The target is an immunity 8 family protein from Betaproteobacteria.

Target sequence: MRAQLKEMYSLQIPEMLKDFRPEASRNFGISIRLMIGPEGADQSESFDILVCTPTWIQDRLREEGCIWGRHMLITQEYDYKLILQSLSAYISSCTGKDWDEVANKVARIAAWEFEDYRPLN

Starting antibody Fv (heavy chain H: and light chain L:, each numbered sequentially): VH: QVQLPESGPRLVKPSETLSLTCSVSGESILGSFISWTWIRQHPGKGLEWIGNIWQYGLTSYSPSLKTRLTISIDTSKNQFYLRLNSATAADTAVYYCARFDERVTPIRGHDGGLDVWGQGTTVTVSS VL: DIVMTQSPLSLPVTPGEPASISCRSSQSLQRGPPQNHLDWYLQKPGQSPQLLIYLASNRASGVPDRFSGSGSGTYFTLKISRVEAEDVGVYYCMQSFFAPYTFGQGTKVEIK

Co-folded model of the target and the binder:
């Protein structure tokens, strides 16, 4: 079983990511939702990744002191093709015997919606 | 169980800042796939979404309030906040905080949407 | 902004009878296959709103089986198969497709 990126969009941006133009291409931070599922199947689950620039991180650090560096893709500037290519390359390398094994490998770079899920809370 | 009590002054003078606190109990405010929401309801009117805050301080605001509105989070206190500058009588409403569960795969036995709400706090803006 | 339009705005009902409320969006709410980002809420008199249905058709925990949601794209329906006296209140649809999130005007359900 192999992971496949089915769709990606931002929760904060009401336009397609390929058309998005941040006010400052070298200073932005956006959350991207990745819909990822098994290659050859229609189902998918959601994974979230923060795509941001070093300047954006520095501004957050000035305000917050420290931030956790999990599930980030750090890029010099907003480049849709590079973001898509980088994410797709890692996702397509995630293989396993079942979906939970595959999803846990994807979860190394992006927050999986069922990471640490406990059904009976 | 998760609870979201709102707190803050019930009377605000015109031109002053309306400030509210939502205290999150029963879970960490830093939950994955969770955002935190402010909603208000004017007397006799429907619900109005005010804004959301996500991880890393990412926010989205109602366009009509955007220039006066700040939503912020304090993870050490497990709280998030509403600040609405330059209050007017038109800001008189019941204010709710809520948890937005952003998971989209219902077959895993979770609820989505605004699944937990505070009890609401009435704020009156008058001299 | 996505405009949400509910119909009817007022719905007098007789207990034991079915009820139906519609919600129309100014654009498709379908994203992430095959999810529709439309929720339904009930605000009973004097109470905070409560979630009934999320992602168009999923019943929230603790919500009775008489409530069901359906629809896709731009048109959605909430149905109550057998109205009970405790079901009175104002029903809202809300889109969460993208910010700003928007509610419908509300449908007031009351016993006639």
């Amino acid at each position: 079983m192999r992971a496949q990126l089915k769709e990606m969009y931002s929760l904060q941006i009401p336009e397609m990511l390929k058309d998005f133009r941040p006010e400052a291409s070298r200073n932005f931070g956006i959350s991207i939702r990745l819909m990822i599922g098994p290659e050859g199947a229609d189902q998918s689950e959601s994974f979230d990744i923060l795509v941001c620039t070093p300047t954006w991180i520095q501004d957050r650090l000035r305000e917050e002191g420290c931030i956790w560096g999990r599930h980030m893709l750090i890029t010099q500037e907003y480049d849709y093709k590079l973001i898509l290519q980088s994410l797709s390359a890692y996702i397509s390398s995630c293989t396993g015997k079942d979906w939970d094994e595959v999803a846990n490998k994807v979860a190394r770079i992006a927050a999986w919606e069922f990471e640490d899920y406990r059904p009976l809370n | 169980q998760v609870q979201l009590p709102e707190s803050g002054p019930r009377l605000v003078k015109p031109s002053e800042t309306l400030s509210l606190t939502c205290s999150v109990s029963g879970e960490s405010i830093l939950g994955s796939f969770i955002s935190w929401t402010w909603i208000r309801q004017h007397p006799g009117k429907g619900l109005e979404w005010i804004g959301n805050i996500w991880q890393y301080g990412l926010t989205s605001y109602s366009p009509s309030l955007k220039t006066r509105l700040t939503i912020s989070i304090d993870t050490s206190k497990n709280q998030f906040y509403l600040r609405l500058n330059s209050a007017t009588a038109a800001d008189t409403a019941v204010y709710y905080c809520a948890r937005f569960d952003e998971r989209v795969t219902p077959i895993r036995g979770h609820d989505g949407g605004l699944d937990v709400w505070g009890q609401g706090t009435t704020v009156t803006v008058s001299s | 902004d996505i405009v949400m339009t509910q119909s009817p705005l007022s719905l007098p009902v007789t207990p034991g009878e079915p009820a139906s409320i519609s919600c129309r969006s100014s654009q498709s709410l379908q994203r992430g296959p095959p999810q529709n980002h439309l929720d339904w809420y009930l605000q009973k008199p004097g109470q905070s709103p409560q979630l009934l249905i999320y992602l168009a058709s999923n019943r929230a925990s603790g919500v009775p089986d008489r409530f069901s949601g359906s629809g896709s794209g731009t048109y959605f329906t909430l149905k109550i198969s057998r109205v009970e006296a405790e079901d009175v209140g104002v029903y809202y649809c809300m889109q969460s497709f993208f910010a700003p999130y928007t509610f419908g005007q509300g449908t007031k359900v009351e016993i006639k």

All structures here, and all calls on whether a change strengthened, weakened or preserved binding, were computed rather than measured.

The first design changed L:Arg31 to Gln, and the binder was predicted to be looser than the starting Fv. In CDR-L1, the arginine had rested against target Tyr9, while glutamine touched both Tyr9 and Glu7. Losing a positive charge near that glutamate may have cost more than the extra contact returned. The starting Fv remained the working design.

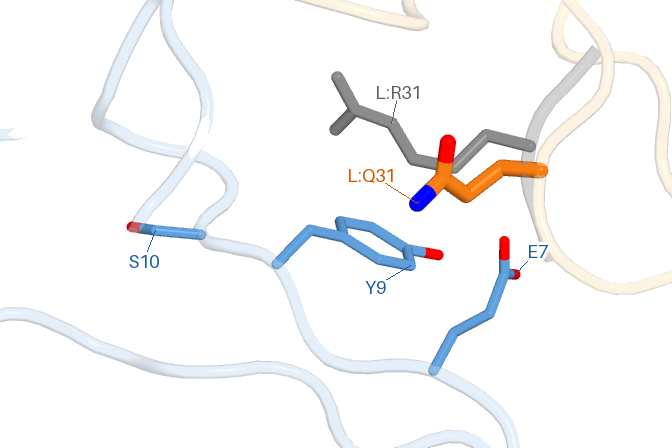
L:Arg31 to Gln near target Glu7 and Tyr9, with the old side chain gray, the new one orange and target residues blue. In every panel, a dashed line is a polar contact in that particular model; the text follows the consensus of the predictions, so the two can differ.

The next design combined H:Phe33 to Leu, H:Leu58 to Tyr and H:Arg108 to Lys. It was predicted to bind much less strongly and was dropped. The CDR-H1 phenylalanine had contacted target Arg33, Ser46 to Asp48 and Ala111 to Glu113, but leucine reached only Asp48. H:Tyr58 kept target Gln12 and traded Ser31 for Gly29, while H:Lys108 hardly engaged. The binder also shifted on the target, so the lost ring was only one suspect.

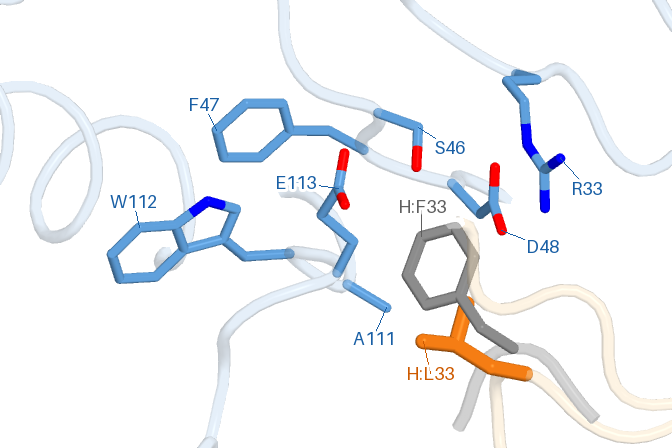
H:Phe33 to Leu beside target Arg33, Ser46 to Asp48 and Ala111 to Glu113.

Then came H:Thr105 to Asn, H:Gly109 to Ser and L:Arg31 to Asn. All told, predicted binding was weaker, and the working design stood. In CDR-H3, H:Asn105 added hydrogen bonds to target Glu45 and the Ser44 backbone, and H:Ser109 made a backbone hydrogen bond to target Tyr117. L:Asn31 left target Tyr9 for Glu7. Removing the arginine may have outweighed the new bonds, though it was not tested separately here.

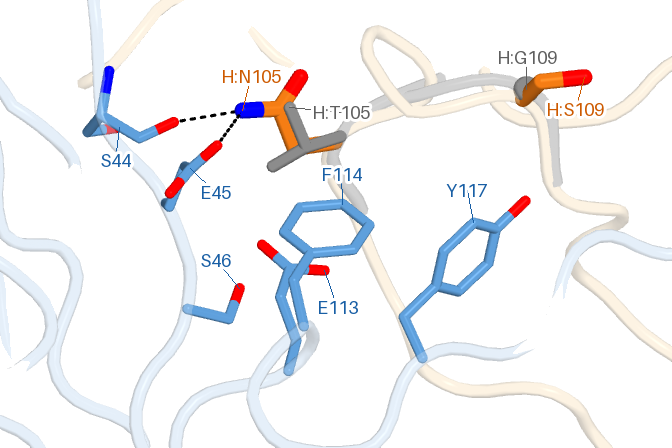
H:Thr105 to Asn and H:Gly109 to Ser near target Ser44, Glu45, Glu113, Phe114 and Tyr117.

With H:Tyr56 to Thr, the prediction was a looser binder, so the tyrosine stayed. Its ring, in CDR-H2, had lain against target Leu50 and Trp56, whereas threonine made no lasting contact. The short side chain presumably could not reach this hydrophobic patch.

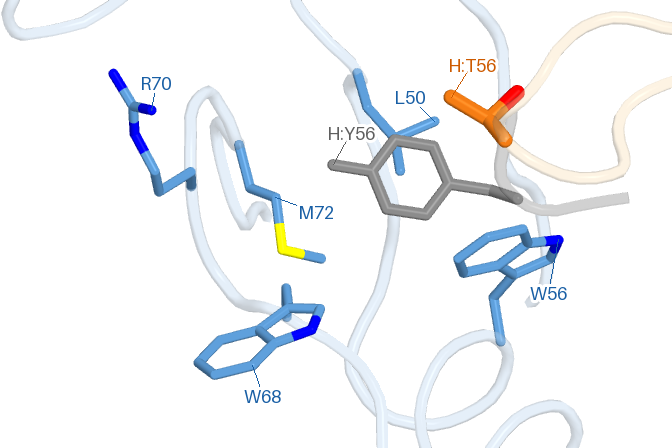
H:Tyr56 to Thr with target Leu50, Trp56 and Trp68.

The L:Phe98 to Arg variant was predicted to bind more strongly, and it became the working design. Both side chains sat against target Pro14, so this CDR-L3 contact explained little. The difference appeared elsewhere, as L:Arg31 formed a salt bridge with target Glu7. The benefit may therefore have been indirect, through a slight resettling of the light-chain loops.

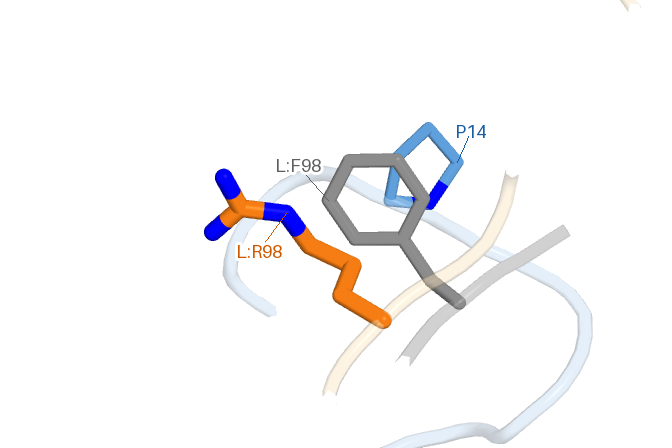
L:Phe98 to Arg beside target Pro14.

Next were H:Glu102 to Thr, L:Gly32 to Val and L:Pro33 to Ser. Taken together, they raised predicted binding, and all three were carried forward. H:Thr102 replaced a salt bridge to target Arg33 with a hydrogen bond, kept the backbone bond there and touched Leu11. L:Val32 retained its backbone hydrogen bond to target Glu7 and added packing against it. L:Ser33 met target Met35, where proline had only grazed a nearby loop, and L:Tyr101 gained a hydrogen bond to the target Leu11 backbone. A closer overall fit plausibly made up for the lost charge pair.

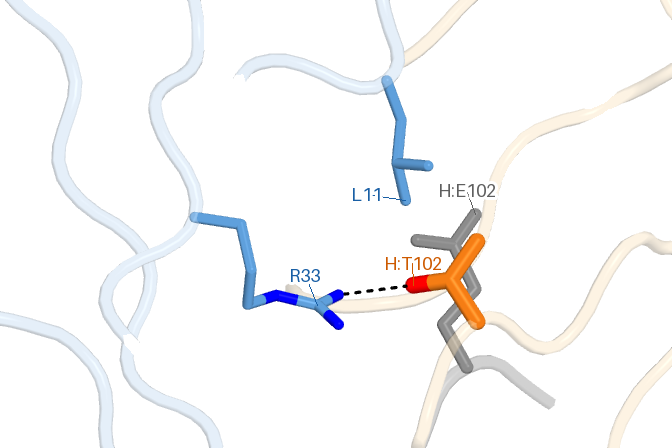
H:Glu102 to Thr with target Leu11 and Arg33.

The design with H:Tyr56 to Phe, L:Arg31 to Ser and L:Pro100 to Arg was expected to be a far looser binder than the working design and was set aside. H:Phe56 kept target Leu50 and made a backbone hydrogen bond to Arg60, but lost Trp56 and the tyrosine's hydrogen bond to the Trp68 backbone. L:Ser31 gave up target Tyr9 and the Glu7 salt bridge. L:Arg100, like the proline, only brushed target Pro14. Either of the first two changes could have done the damage.

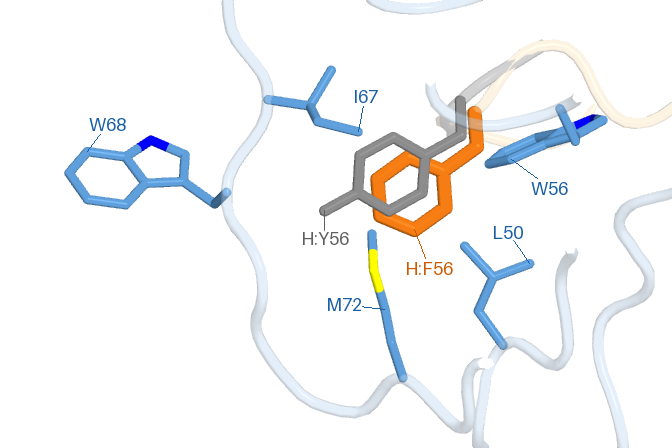
H:Tyr56 to Phe near target Leu50, Trp56 and Trp68.

The L:Tyr101 to Phe variant was predicted to bind about as strongly, and the tyrosine was retained. Removing the hydroxyl ended the hydrogen bond to the target Leu11 backbone, but the ring packed against that leucine instead. That bond seemed to add little over simple hydrophobic contact.

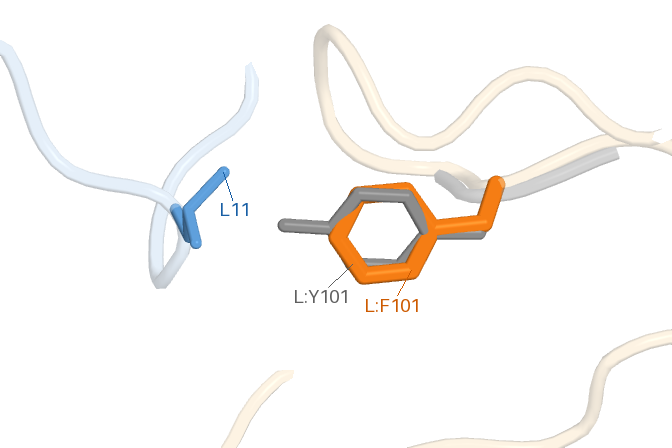
L:Tyr101 to Phe beside target Leu11.

Another design made H:Phe33 to Thr, H:Thr59 to Asp and L:Ser33 to Gly. Overall, predicted binding was little different, and none was adopted. H:Thr33 only skimmed target Glu113 in place of the ring's broad contact, L:Gly33 lost target Met35, and H:Asp59 remained at the fringe of target Gln12. Meanwhile, H:Ile107 picked up target Tyr117, and L:Val32 reached target Lys6 and Met35. Those gains may have compensated, but the contacts did not really explain why losing the ring cost so little.

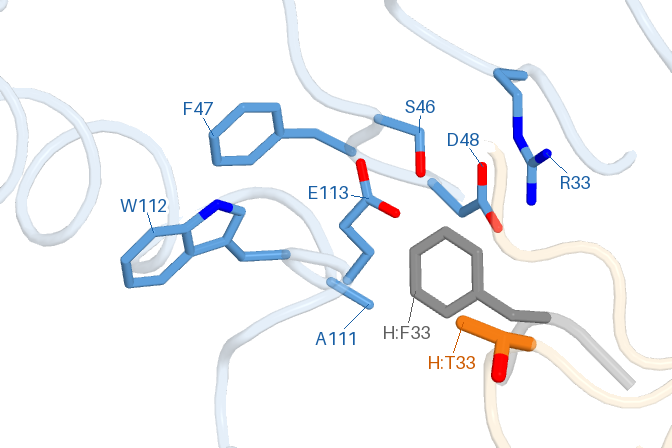
H:Phe33 to Thr beside target Arg33, Ser46 to Asp48 and Ala111 to Glu113.

Combining H:Phe33 to Val, L:Arg31 to Val and L:Arg98 to Leu gave what was modelled as a much looser binder, and it was discarded. H:Val33 held only target Glu113. L:Val31 still touched target Glu7 and Tyr9 but could not form a salt bridge, and L:Leu98 slipped off target Pro14. H:Arg103 also lost target Glu113. With several sites eroded at once, no single change could be blamed.

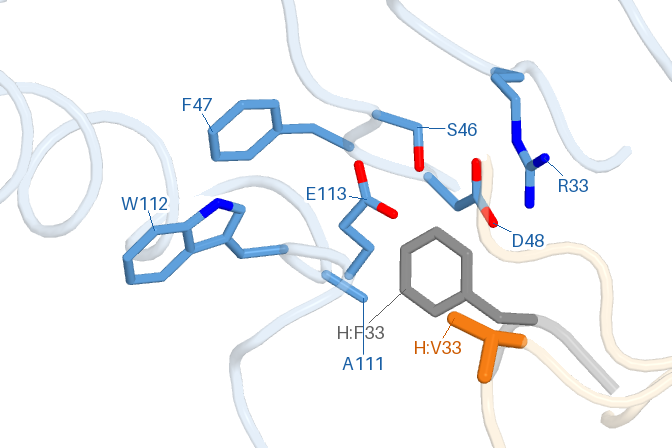
H:Phe33 to Val with target Arg33, Ser46 to Asp48 and Ala111 to Glu113.

The variant carrying H:Tyr56 to Thr, H:Ser60 to Met and L:Tyr101 to Phe was expected to bind less strongly, leaving the working design in place. H:Thr56 made a backbone hydrogen bond to target Arg60 but lost Leu50, Trp56 and Trp68. H:Met60 touched target Gln12 without the serine's hydrogen bond to its backbone, and L:Phe101 made no stable contact this time. H:Thr56 was the leading suspect, having already lowered predicted binding alone.

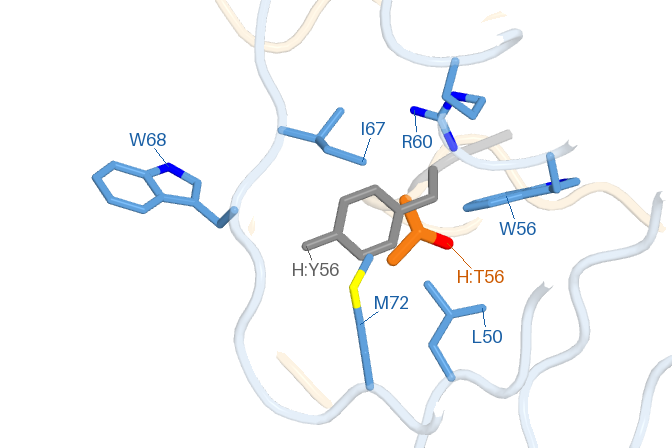
H:Tyr56 to Thr near target Leu50, Trp56, Arg60 and Trp68.

H:Leu58 to Val was paired with H:Arg103 to Pro. On balance, the pair weakened predicted binding and was not kept. The leucine had spanned target Gly29, Ser31, Leu50 and Trp56, while the shorter valine met only Gln12 and Trp56. H:Pro103 nearly lost the arginine's contact with target Glu113. Reduced coverage was a reasonable explanation, although proline could also have constrained CDR-H3.

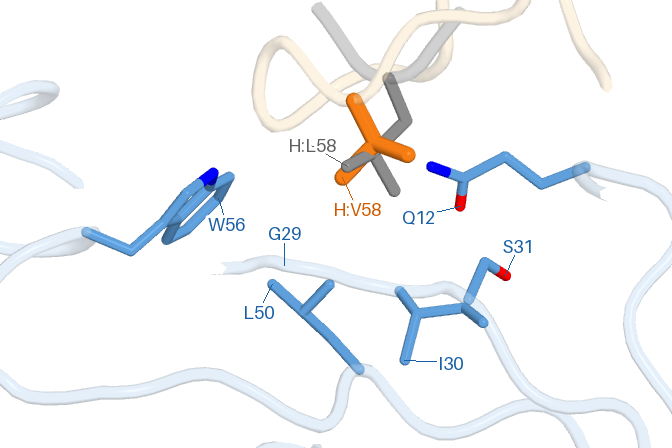
H:Leu58 to Val among target Gln12, Gly29, Ser31, Leu50 and Trp56.

With H:Phe33 to Met and H:Ser60 to Asn, the binder was predicted to be far looser, and neither change went forward. Methionine kept target Ser46 to Asp48 and Glu113 but missed Arg33, Ala111 and Trp112. H:Asn60 preserved both of the serine's interactions with target Gln12. That pointed toward the lost ring, although the earlier H:Thr33 design showed that its loss could be tolerated in some company.

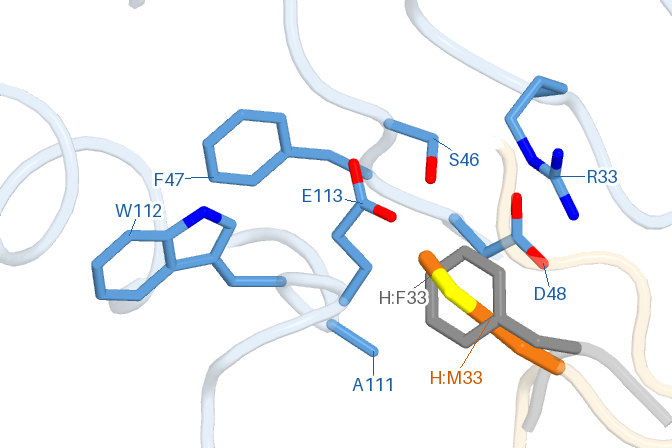
H:Phe33 to Met beside target Arg33, Ser46 to Asp48 and Ala111 to Glu113.

The H:Val104 to Met variant was expected to bind about as strongly, so the working design was unchanged. Methionine kept the packing against target Met35 and added a backbone hydrogen bond to Glu113, and H:Ile107 reached target Tyr117. However, H:Arg103 lost its contact with target Glu113, and H:Thr105 lost a hydrogen bond to it. The extra length seemed merely to redistribute the CDR-H3 contacts.

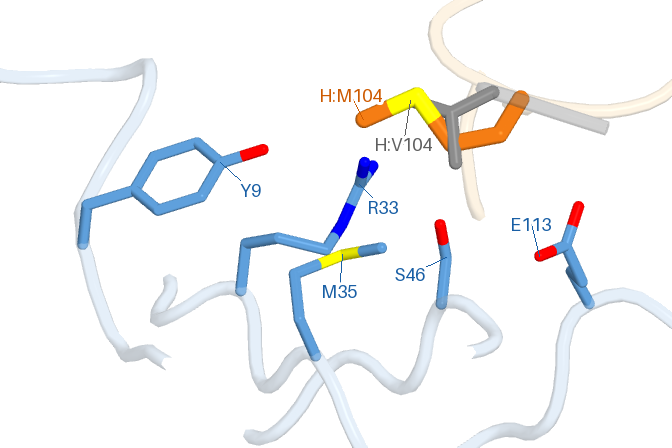
H:Val104 to Met near target Met35, Ser46 and Glu113.

The following design brought together H:Trp54 to Asn, H:Val104 to Thr and H:Thr105 to Asn. All told, it was predicted to bind more strongly, and it became the working design. H:Asn54 exchanged packing on target Leu11 for a hydrogen bond to Ser31. H:Thr104, similar to valine in shape, kept target Met35 while hydrogen bonding to Ser46 and, through its backbone, Glu113. H:Asn105 held target Glu113 and Phe114 and added a bond to the Ser44 backbone. Small polar side chains apparently suited these polar partners, but credit belonged to the set, especially as H:Asn105 had also appeared in a less favored design.

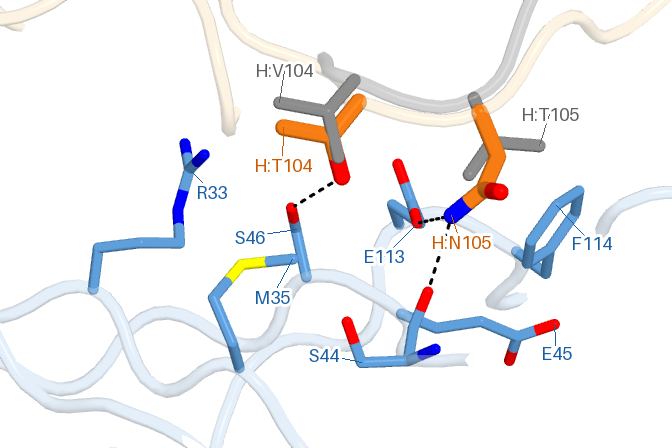
H:Thr105 to Asn and H:Val104 to Thr with target Met35, Ser44, Ser46, Glu113 and Phe114.

After H:Asn54 to Gln, H:Ser60 to Val and L:Pro34 to His, the binder was predicted to be on par with the working design, which was kept. H:Gln54 lost the hydrogen bond to target Ser31, H:Val60 touched target Gln12 without bonding to it, and L:His34 stayed as marginal to target Asp42 as the proline. H:Tyr56 gained packing on target Trp56 and Met72, perhaps offsetting these losses and some reduced packing by H:Leu58 and L:Ser33.

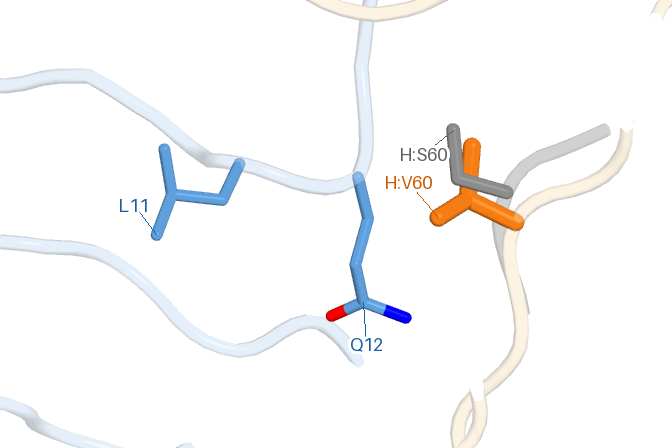
H:Ser60 to Val beside target Leu11 and Gln12.

The variant with H:Ser32 to Phe and H:Ser35 to Leu was expected to bind more strongly, and both changes were adopted. These CDR-H1 serines had made little or no contact. H:Phe32 now lay against target His71 and Ala111, and H:Leu35 against target Gln12. That glutamine also gained hydrogen bonds from H:Asn52 and the H:Leu58 backbone, plus contact with L:Ala99, while losing its packing with H:Leu58. The larger side chains plausibly filled unused space, though their separate contributions were unknown.

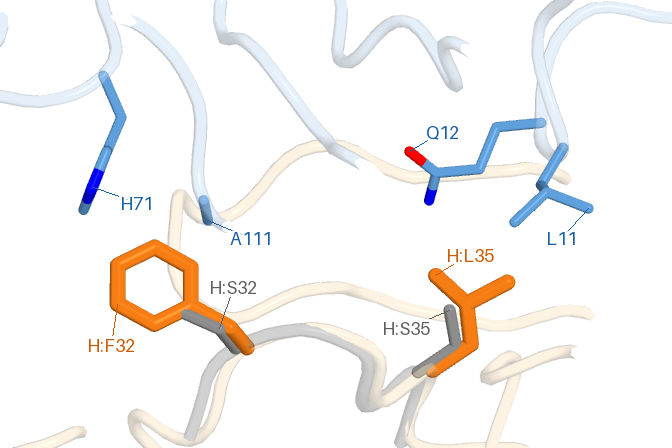
H:Ser32 to Phe and H:Ser35 to Leu near target Gln12, His71 and Ala111.

That design was the best overall, with a confidently modelled interface and far better predicted binding than the starting Fv.

Final sequences: VH: QVQLPESGPRLVKPSETLSLTCSVSGESILGFFILWTWIRQHPGKGLEWIGNINQYGLTSYSPSLKTRLTISIDTSKNQFYLRLNSATAADTAVYYCARFDTRTNPIRGHDGGLDVWGQGTTVTVSS VL: DIVMTQSPLSLPVTPGEPASISCRSSQSLQRVSPQNHLDWYLQKPGQSPQLLIYLASNRASGVPDRFSGSGSGTYFTLKISRVEAEDVGVYYCMQSFRAPYTFGQGTKVEIK

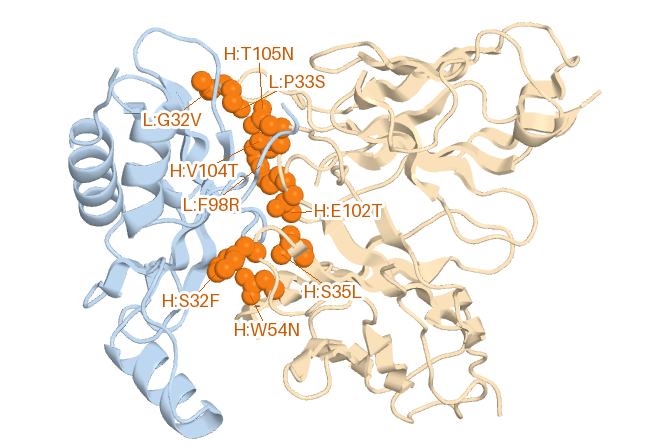
The whole final complex, with the target pale blue, the binder pale orange and side chains that differ from the start as orange spheres.

The predictions favored a binder with large side chains on the target's broad patches. H:Phe33 covered the surface from target Arg33 and Ser46 to Asp48 across to Ala111 to Glu113, with H:Phe32 extending it to His71. H:Tyr56 and H:Leu58 covered the region around target Leu50 and Trp56, and H:Leu35 sat beside a hydrogen-bond network around target Gln12.

At the polar sites, the favored combinations used short hydrogen-bonding side chains: H:Asn54 for target Ser31, H:Thr102 for Arg33, H:Thr104 for Ser46, and H:Asn105 for Ser44 and Glu113. On the light chain, the predictions favored a long, positive L:Arg31 at target Glu7 and Tyr9, L:Val32 and L:Ser33 alongside it, and arginine over phenylalanine at L:98. Only the two arginines among these were supported by single changes.

The clearest things to avoid were replacing L:Arg31 with a neutral residue and shortening H:Tyr56, since every design that did either had weaker predicted binding. Replacing H:Phe33 was also risky, accompanying large predicted losses in all but the threonine design. Extra length at H:104 brought no predicted gain, and the hydroxyl of L:Tyr101 appeared optional.